# Recognition of Immunity protein 10 by a helical minibinder

A tyrosine on a β-strand of Immunity protein 10, from Bacteroidota, meets side chains from two helices of a 64-residue minibinder. Around it lie polar strand residues and a helix bearing valine, leucine and isoleucine. All structures and binding effects described here are inferred by computation, not observed in experiments.

Target: MKHTKISEDNMKINCIEILINDEELGCQLTFSDKKELGEDSENMTVQELIDSLGKYLLIQRSYPEDEFESDYIHFETHDKKCSGELIDYEMFLSKERFELNLLNEKIEVLINPTQKEYSELKKILPILTNNSGKITVSD

Starting binder: GFEEVKDILQNKPIPIGLLVEMLLYYQEEFDKDPGSKDIRYLMELTKAKLRLLMFGVPLFIPPQ

This is the structural model for those sequences.
């Protein structure tokens, strides 16, 4: 065996905020370890706002505008090296955690959703993945 | 152009890394030309999009 163990660096995020946005041309899901800032964020300078970003997992789907455009799903974390297009992945969701399992990495997000947030997660994940069936939900 | 970027910011998913780069760019352009209403508008709209995606602040369209 010539290969040393590939380090499966398990990224772990202690999520405080779950943010779901469904827009005309796509949707987003963000798990963030930072509390909602509310109105105080309107007075931040550009640099203050950038510096306030914590640990996060963002998953975005851009809806194709016609039948010839490819469906594109992007993921991104606070670690620039852990981002890209989602191609080979599996997702796991329970009331206590969300996992994004990639070929070389696992991103584990510890969550404590409200009942409404959990319901919204279950609704958005099939949309986000274009009903690919790569999602396991453990109620 | 201005209208195209405005539409993208309002209606499309945008990666956080790209929003950060756009903010730094618009801040630099604003510093060069503080009287530019278009640069101020795009800078504030980009900040609003970042707040929506990372902090859940509903998107408020800045007045021109």

Residues belong to the binder unless labelled as the target's. Each round mutates the best design so far, and mutations carry forward only where stated.

## Helices 2 and 3

Round 1 makes K49A/F55Y in helix 3. K49 forms a salt bridge with target E23, while F55 nestles among target L37, L49, S52 and L53. The variant is predicted to bind far worse. A49 has no stable partner, Y55 lies against target E36 and L37, and the binder shifts, losing loop contacts. Both the missing charge and a hydroxyl among leucines could contribute.

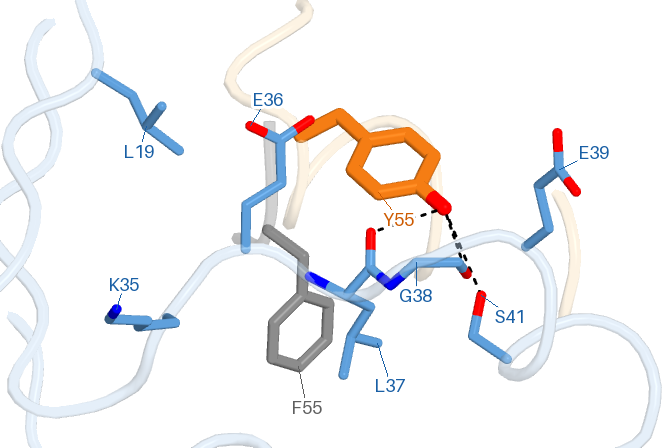
F55Y, with the old side chain in gray, the new in orange, and target residues including E36 and L37 in blue. Only one of the repeated predictions is pictured each time, with dashes for its possible hydrogen bonds; the description keeps to bonds found in a majority of the models.

Round 2 combines G17R, where the helix 2 backbone hydrogen-bonds to target E76, with F55L in the target's leucine cluster. The modelled interaction gets much weaker. R17 keeps the bond and reaches target K80, but L55 retains only target L37, suggesting that leucine cannot span the cluster.

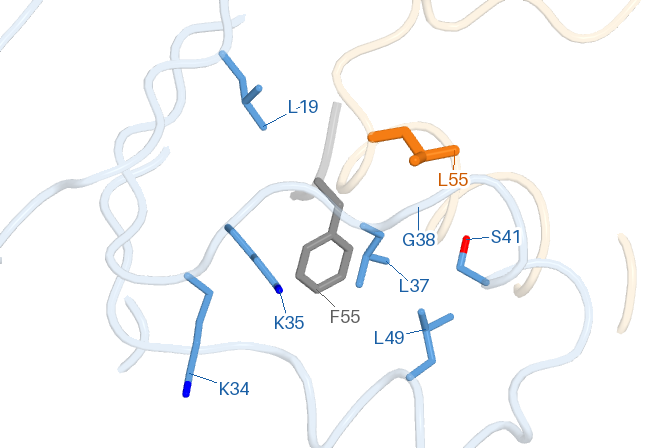
F55L beside target L37, S41 and L49.

In round 3, I16R/K47L, the original I16 rests on target Y56 and bonds through its backbone to target E76. K47 hydrogen-bonds to the target's M44 backbone and lies along target V46 and L49. The pair is predicted to be strongly deleterious. No reliable binding geometry emerges, perhaps because a charge enters a nonpolar contact while a hydrogen-bond donor disappears.

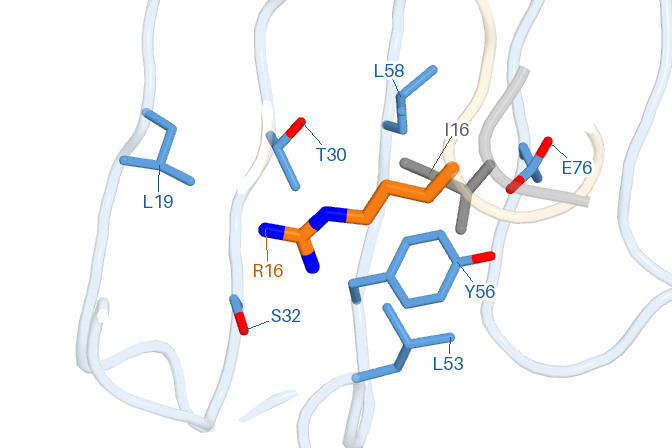
I16R near target Y56, L58 and E76.

Round 4, I16S/V20L, changes the side chains facing target Y56 and I50, respectively. Predicted binding is far worse, and the binder cannot be placed with confidence. Serine may offer too little nonpolar surface, or leucine may crowd the helix.

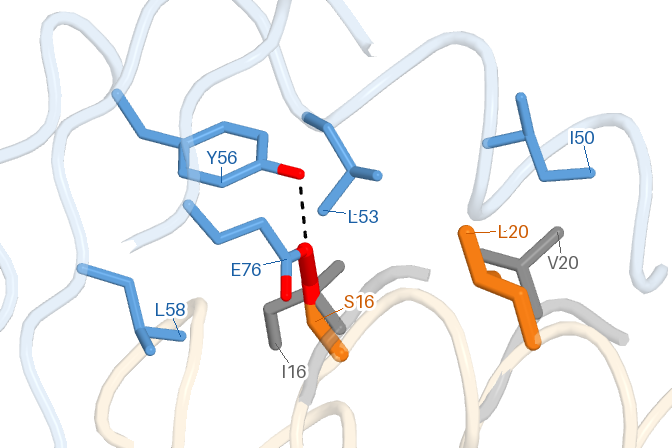
I16S/V20L with target I50, Y56 and L58.

Round 5 brings I14V/M54R. The loop backbone at I14 hydrogen-bonds to target Q60, and M54 sits among target T30, L53 and Y56. The modelled interaction weakens sharply. R54 turns toward the target's K35 backbone, L37 and L53, the binder moves, and V14 only grazes target Q60. Arginine plausibly seeks a polar partner outside methionine's niche.

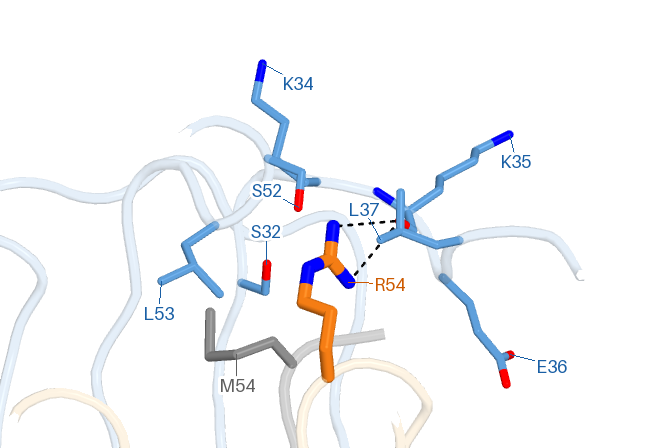
M54R near target K35, L37 and L53.

Round 6 pairs L23P, at a contact with target V46, with F55L among the target's leucines. This is predicted to be very harmful, and the model yields no dependable complex. Proline probably disrupts helix 2, compounding any cost of losing the aromatic ring.

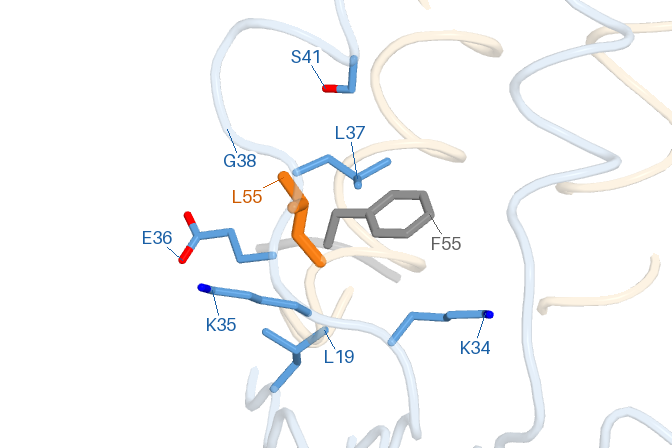
F55L, laid onto the earlier design's pose, near target E36, L37 and G38.

## The ends of helices 1 and 3

Round 7 makes N11I/G56F. N11 shares a backbone hydrogen bond with target L25, while G56 just brushes target L19 and E36. The variant is predicted to bind worse. I11 keeps the bond and adds packing on target L25, but F56 gains nothing, and helix 3 loses contacts with target N21 and T30. The turn after this helix may need glycine's flexibility.

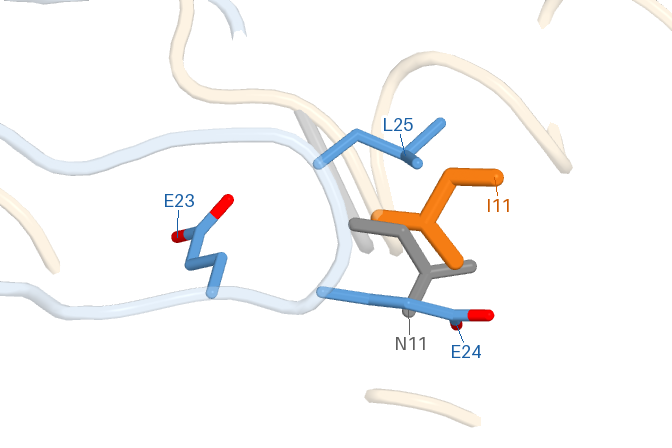
N11I beside target E23, E24 and L25.

Round 8 is L53V/F55I. Binder L53 touches target Q28 and bonds through its backbone to target T30, while F55 fills the leucine cluster. The modelled interaction gets weaker. In a shifted pose, V53 has no lasting contact and I55 reaches only target L37, again suggesting that an aliphatic side chain replaces the ring poorly.

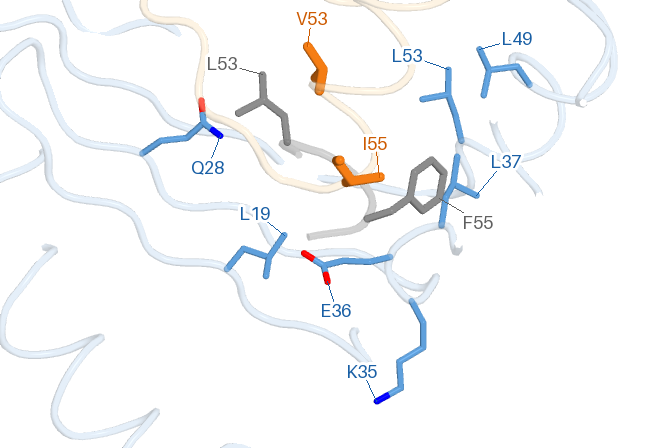
L53V/F55I with target Q28, L37, L49 and L53.

## Across the target's strands

Round 9, I14V/I16V, shortens the loop residue bonded to target Q60 and the helix residue meeting target Y56 and E76. The variant is predicted to bind better and becomes the best design so far. Both backbone bonds persist, and V16 touches target L58 as well as Y56. Valine may seat more snugly on the strands, although neither mutation is tested alone.

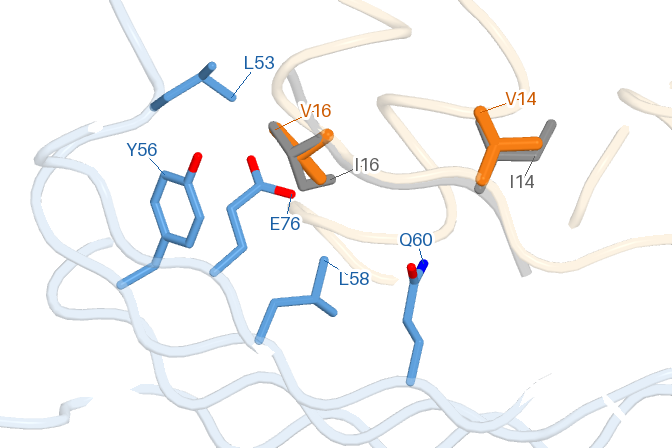
I14V/I16V against target Y56, L58, Q60 and E76.

Round 10 introduces R51M/L53V. R51 lies along target S41, E42 and L49, and binder L53 meets target Q28 and T30. The pair is predicted to be neutral and is not kept. M51 exchanges target E42 for L37, while V53 preserves leucine's contacts. Valine thus seems tolerable here, pointing to F55I as the likelier liability in round 8.

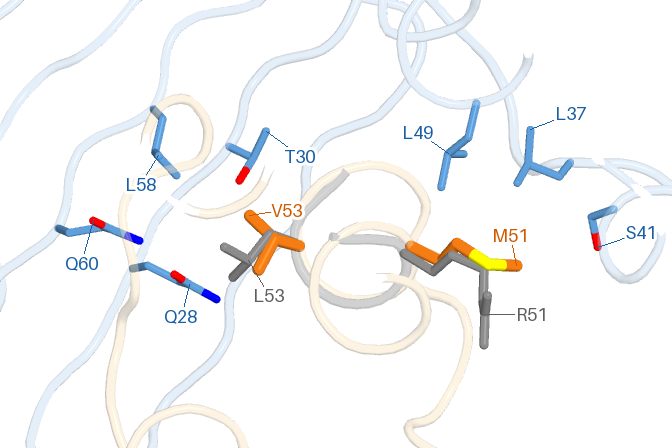
R51M/L53V with target Q28, T30, L37, S41 and L49.

Round 11, V16Y/V20L, enlarges the valine on target Y56 and L58 and the one on target I50. The modelled interaction becomes far weaker, with no trustworthy pose. This face of helix 2 probably has little spare room.

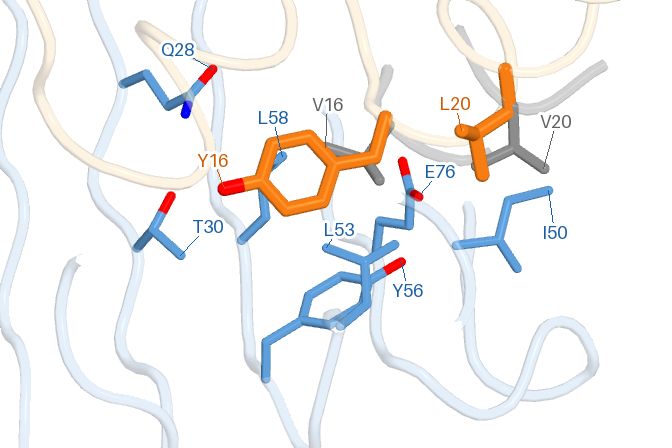
V16Y/V20L near target I50, Y56 and L58.

Round 12 makes V16H/L52Y, at the same contact with target Y56 and L58 and where L52 touches target N21. The combination is predicted to be highly deleterious. Both new residues keep their predecessors' partners, so local contacts do not explain the result. Helix 3 loses contacts with target T30, V46 and L49, possibly through strain from added bulk.

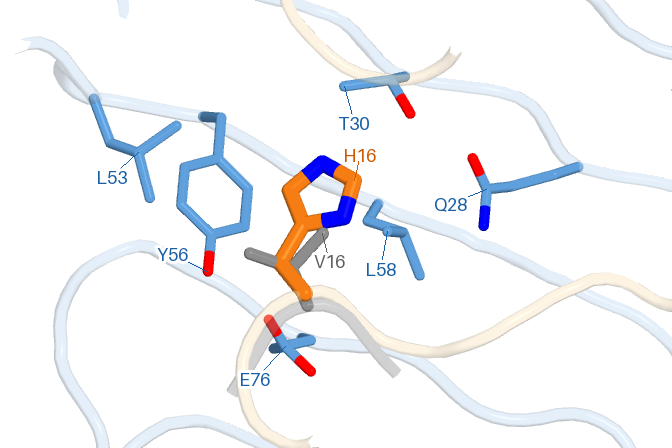
V16H beside target Y56, L58 and E76.

In round 13, P13Q/M54G, the proline lies against target L25, G26 and Q60, and the methionine against target T30, L53 and Y56. The variant is predicted to bind much worse, and its placement is uncertain. Losing proline may loosen the loop, while glycine would empty methionine's niche.

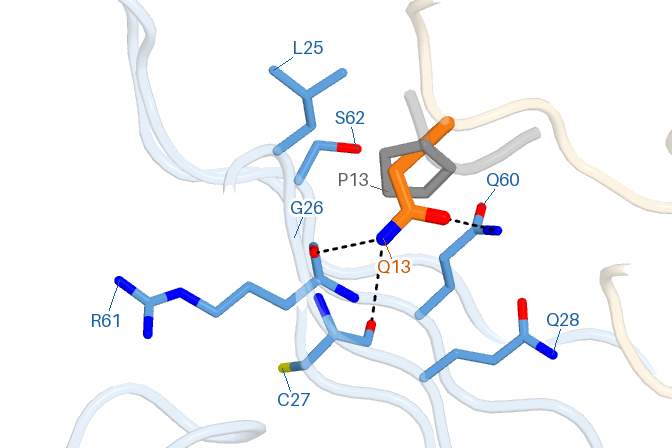
P13Q near target L25, G26 and Q60.

Round 14, E21V/M54Q, alters a glutamate that skims target K80 and the methionine beside target Y56. It is predicted to be severely harmful, leaving no well-defined complex. Glutamine approaches methionine in size, so its polarity is a plausible cause, though E21V may contribute.

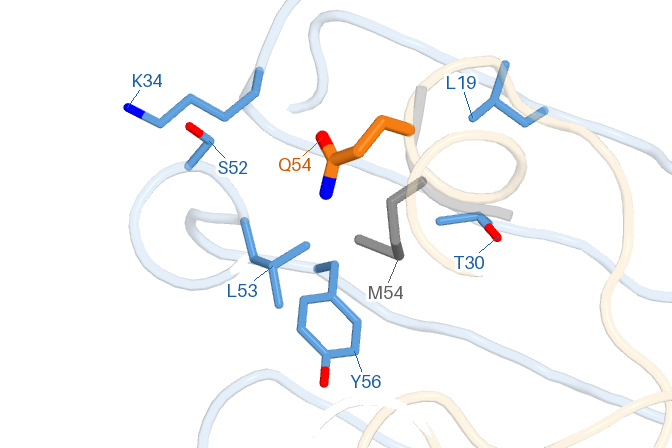
M54Q, superimposed on the earlier design's pose, with target T30, L53 and Y56.

## The target's helix and the binder's loops

Round 15 makes L23A/L53V, trimming one leucine on target V46 and another at target Q28 and T30. The modelled interaction gets stronger, and both mutations carry forward. The smaller residues keep those contacts, L24 now reaches target V46, and backbone hydrogen bonds join N11 to target L25 and F55 to target L37. Less bulk may allow a closer approach, but L53V's mixed history argues against crediting it alone.

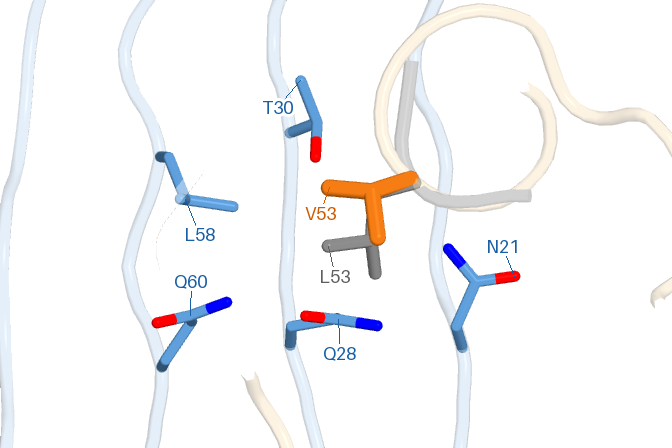
L53V beside target Q28 and T30.

Round 16, N11Y/V14H, replaces residues whose backbones bond to target L25 and Q60, respectively. The variant is predicted to bind worse. Y11 keeps its bond, but H14 switches to target Q28. V16 loses target L58, and V53 and M54 lose target T30, suggesting that a rearranged loop unsettles helices 2 and 3.

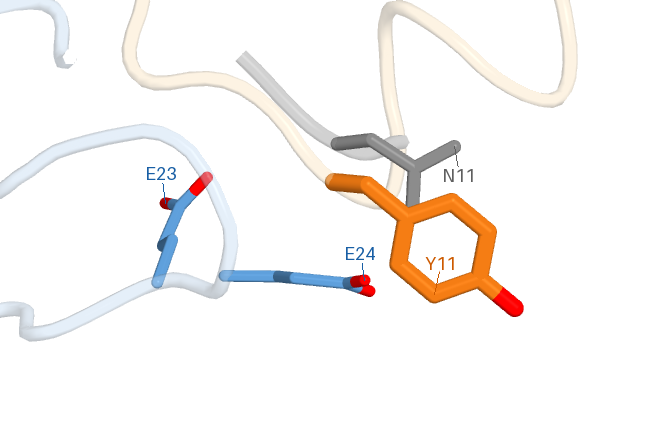
N11Y near target E23 and E24.

Round 17 makes M43L/F60K. M43 scarcely reaches target V46, and F60, in the C-terminal loop, has no consistent partner. The pair is predicted to be beneficial and is kept. L43 remains peripheral, whereas K60 lies against target E42 and forms a salt bridge with it. That charge pairing is the likelier explanation, though it is not isolated.

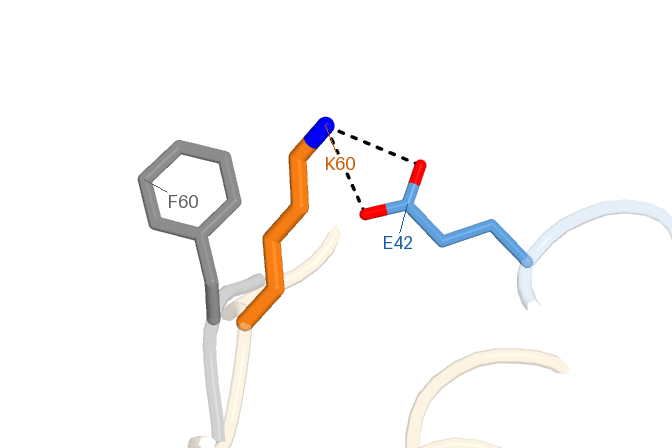
F60K with target E42.

## The whole interface

The best design overall comes from round 17. It carries I14V/I16V/L23A/M43L/L53V/F60K and is predicted to bind far better than the start.

Final binder: GFEEVKDILQNKPVPVGLLVEMALYYQEEFDKDPGSKDIRYLLELTKAKLRLVMFGVPLKIPPQ

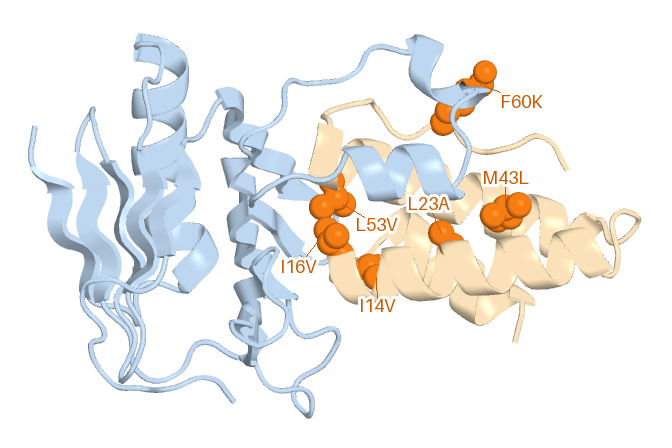
The final complex, with the target in pale blue, the binder in pale orange and side chains that differ from the start as orange spheres.

The predictions favor a nonpolar core: methionine at 54 against target T30, L53 and Y56, phenylalanine at 55 among the target's leucines, and compact valines at 16 and 20, on target Y56 and L58 and on target I50, respectively. Small side chains also suit positions 14, 23 and 53. Backbone hydrogen bonds to target L25, T30, L37, Q60 and E76 surround this core, while lysines at 12, 49 and 60 pair with target E65, E23 and E42.

Because mutations come in pairs, individual preferences remain inferences. Within that limit, the predictions disfavor bulky or polar residues at 16, leucine at 20, proline within helix 2, polar residues or glycine at 54, and tyrosine, leucine or isoleucine at 55.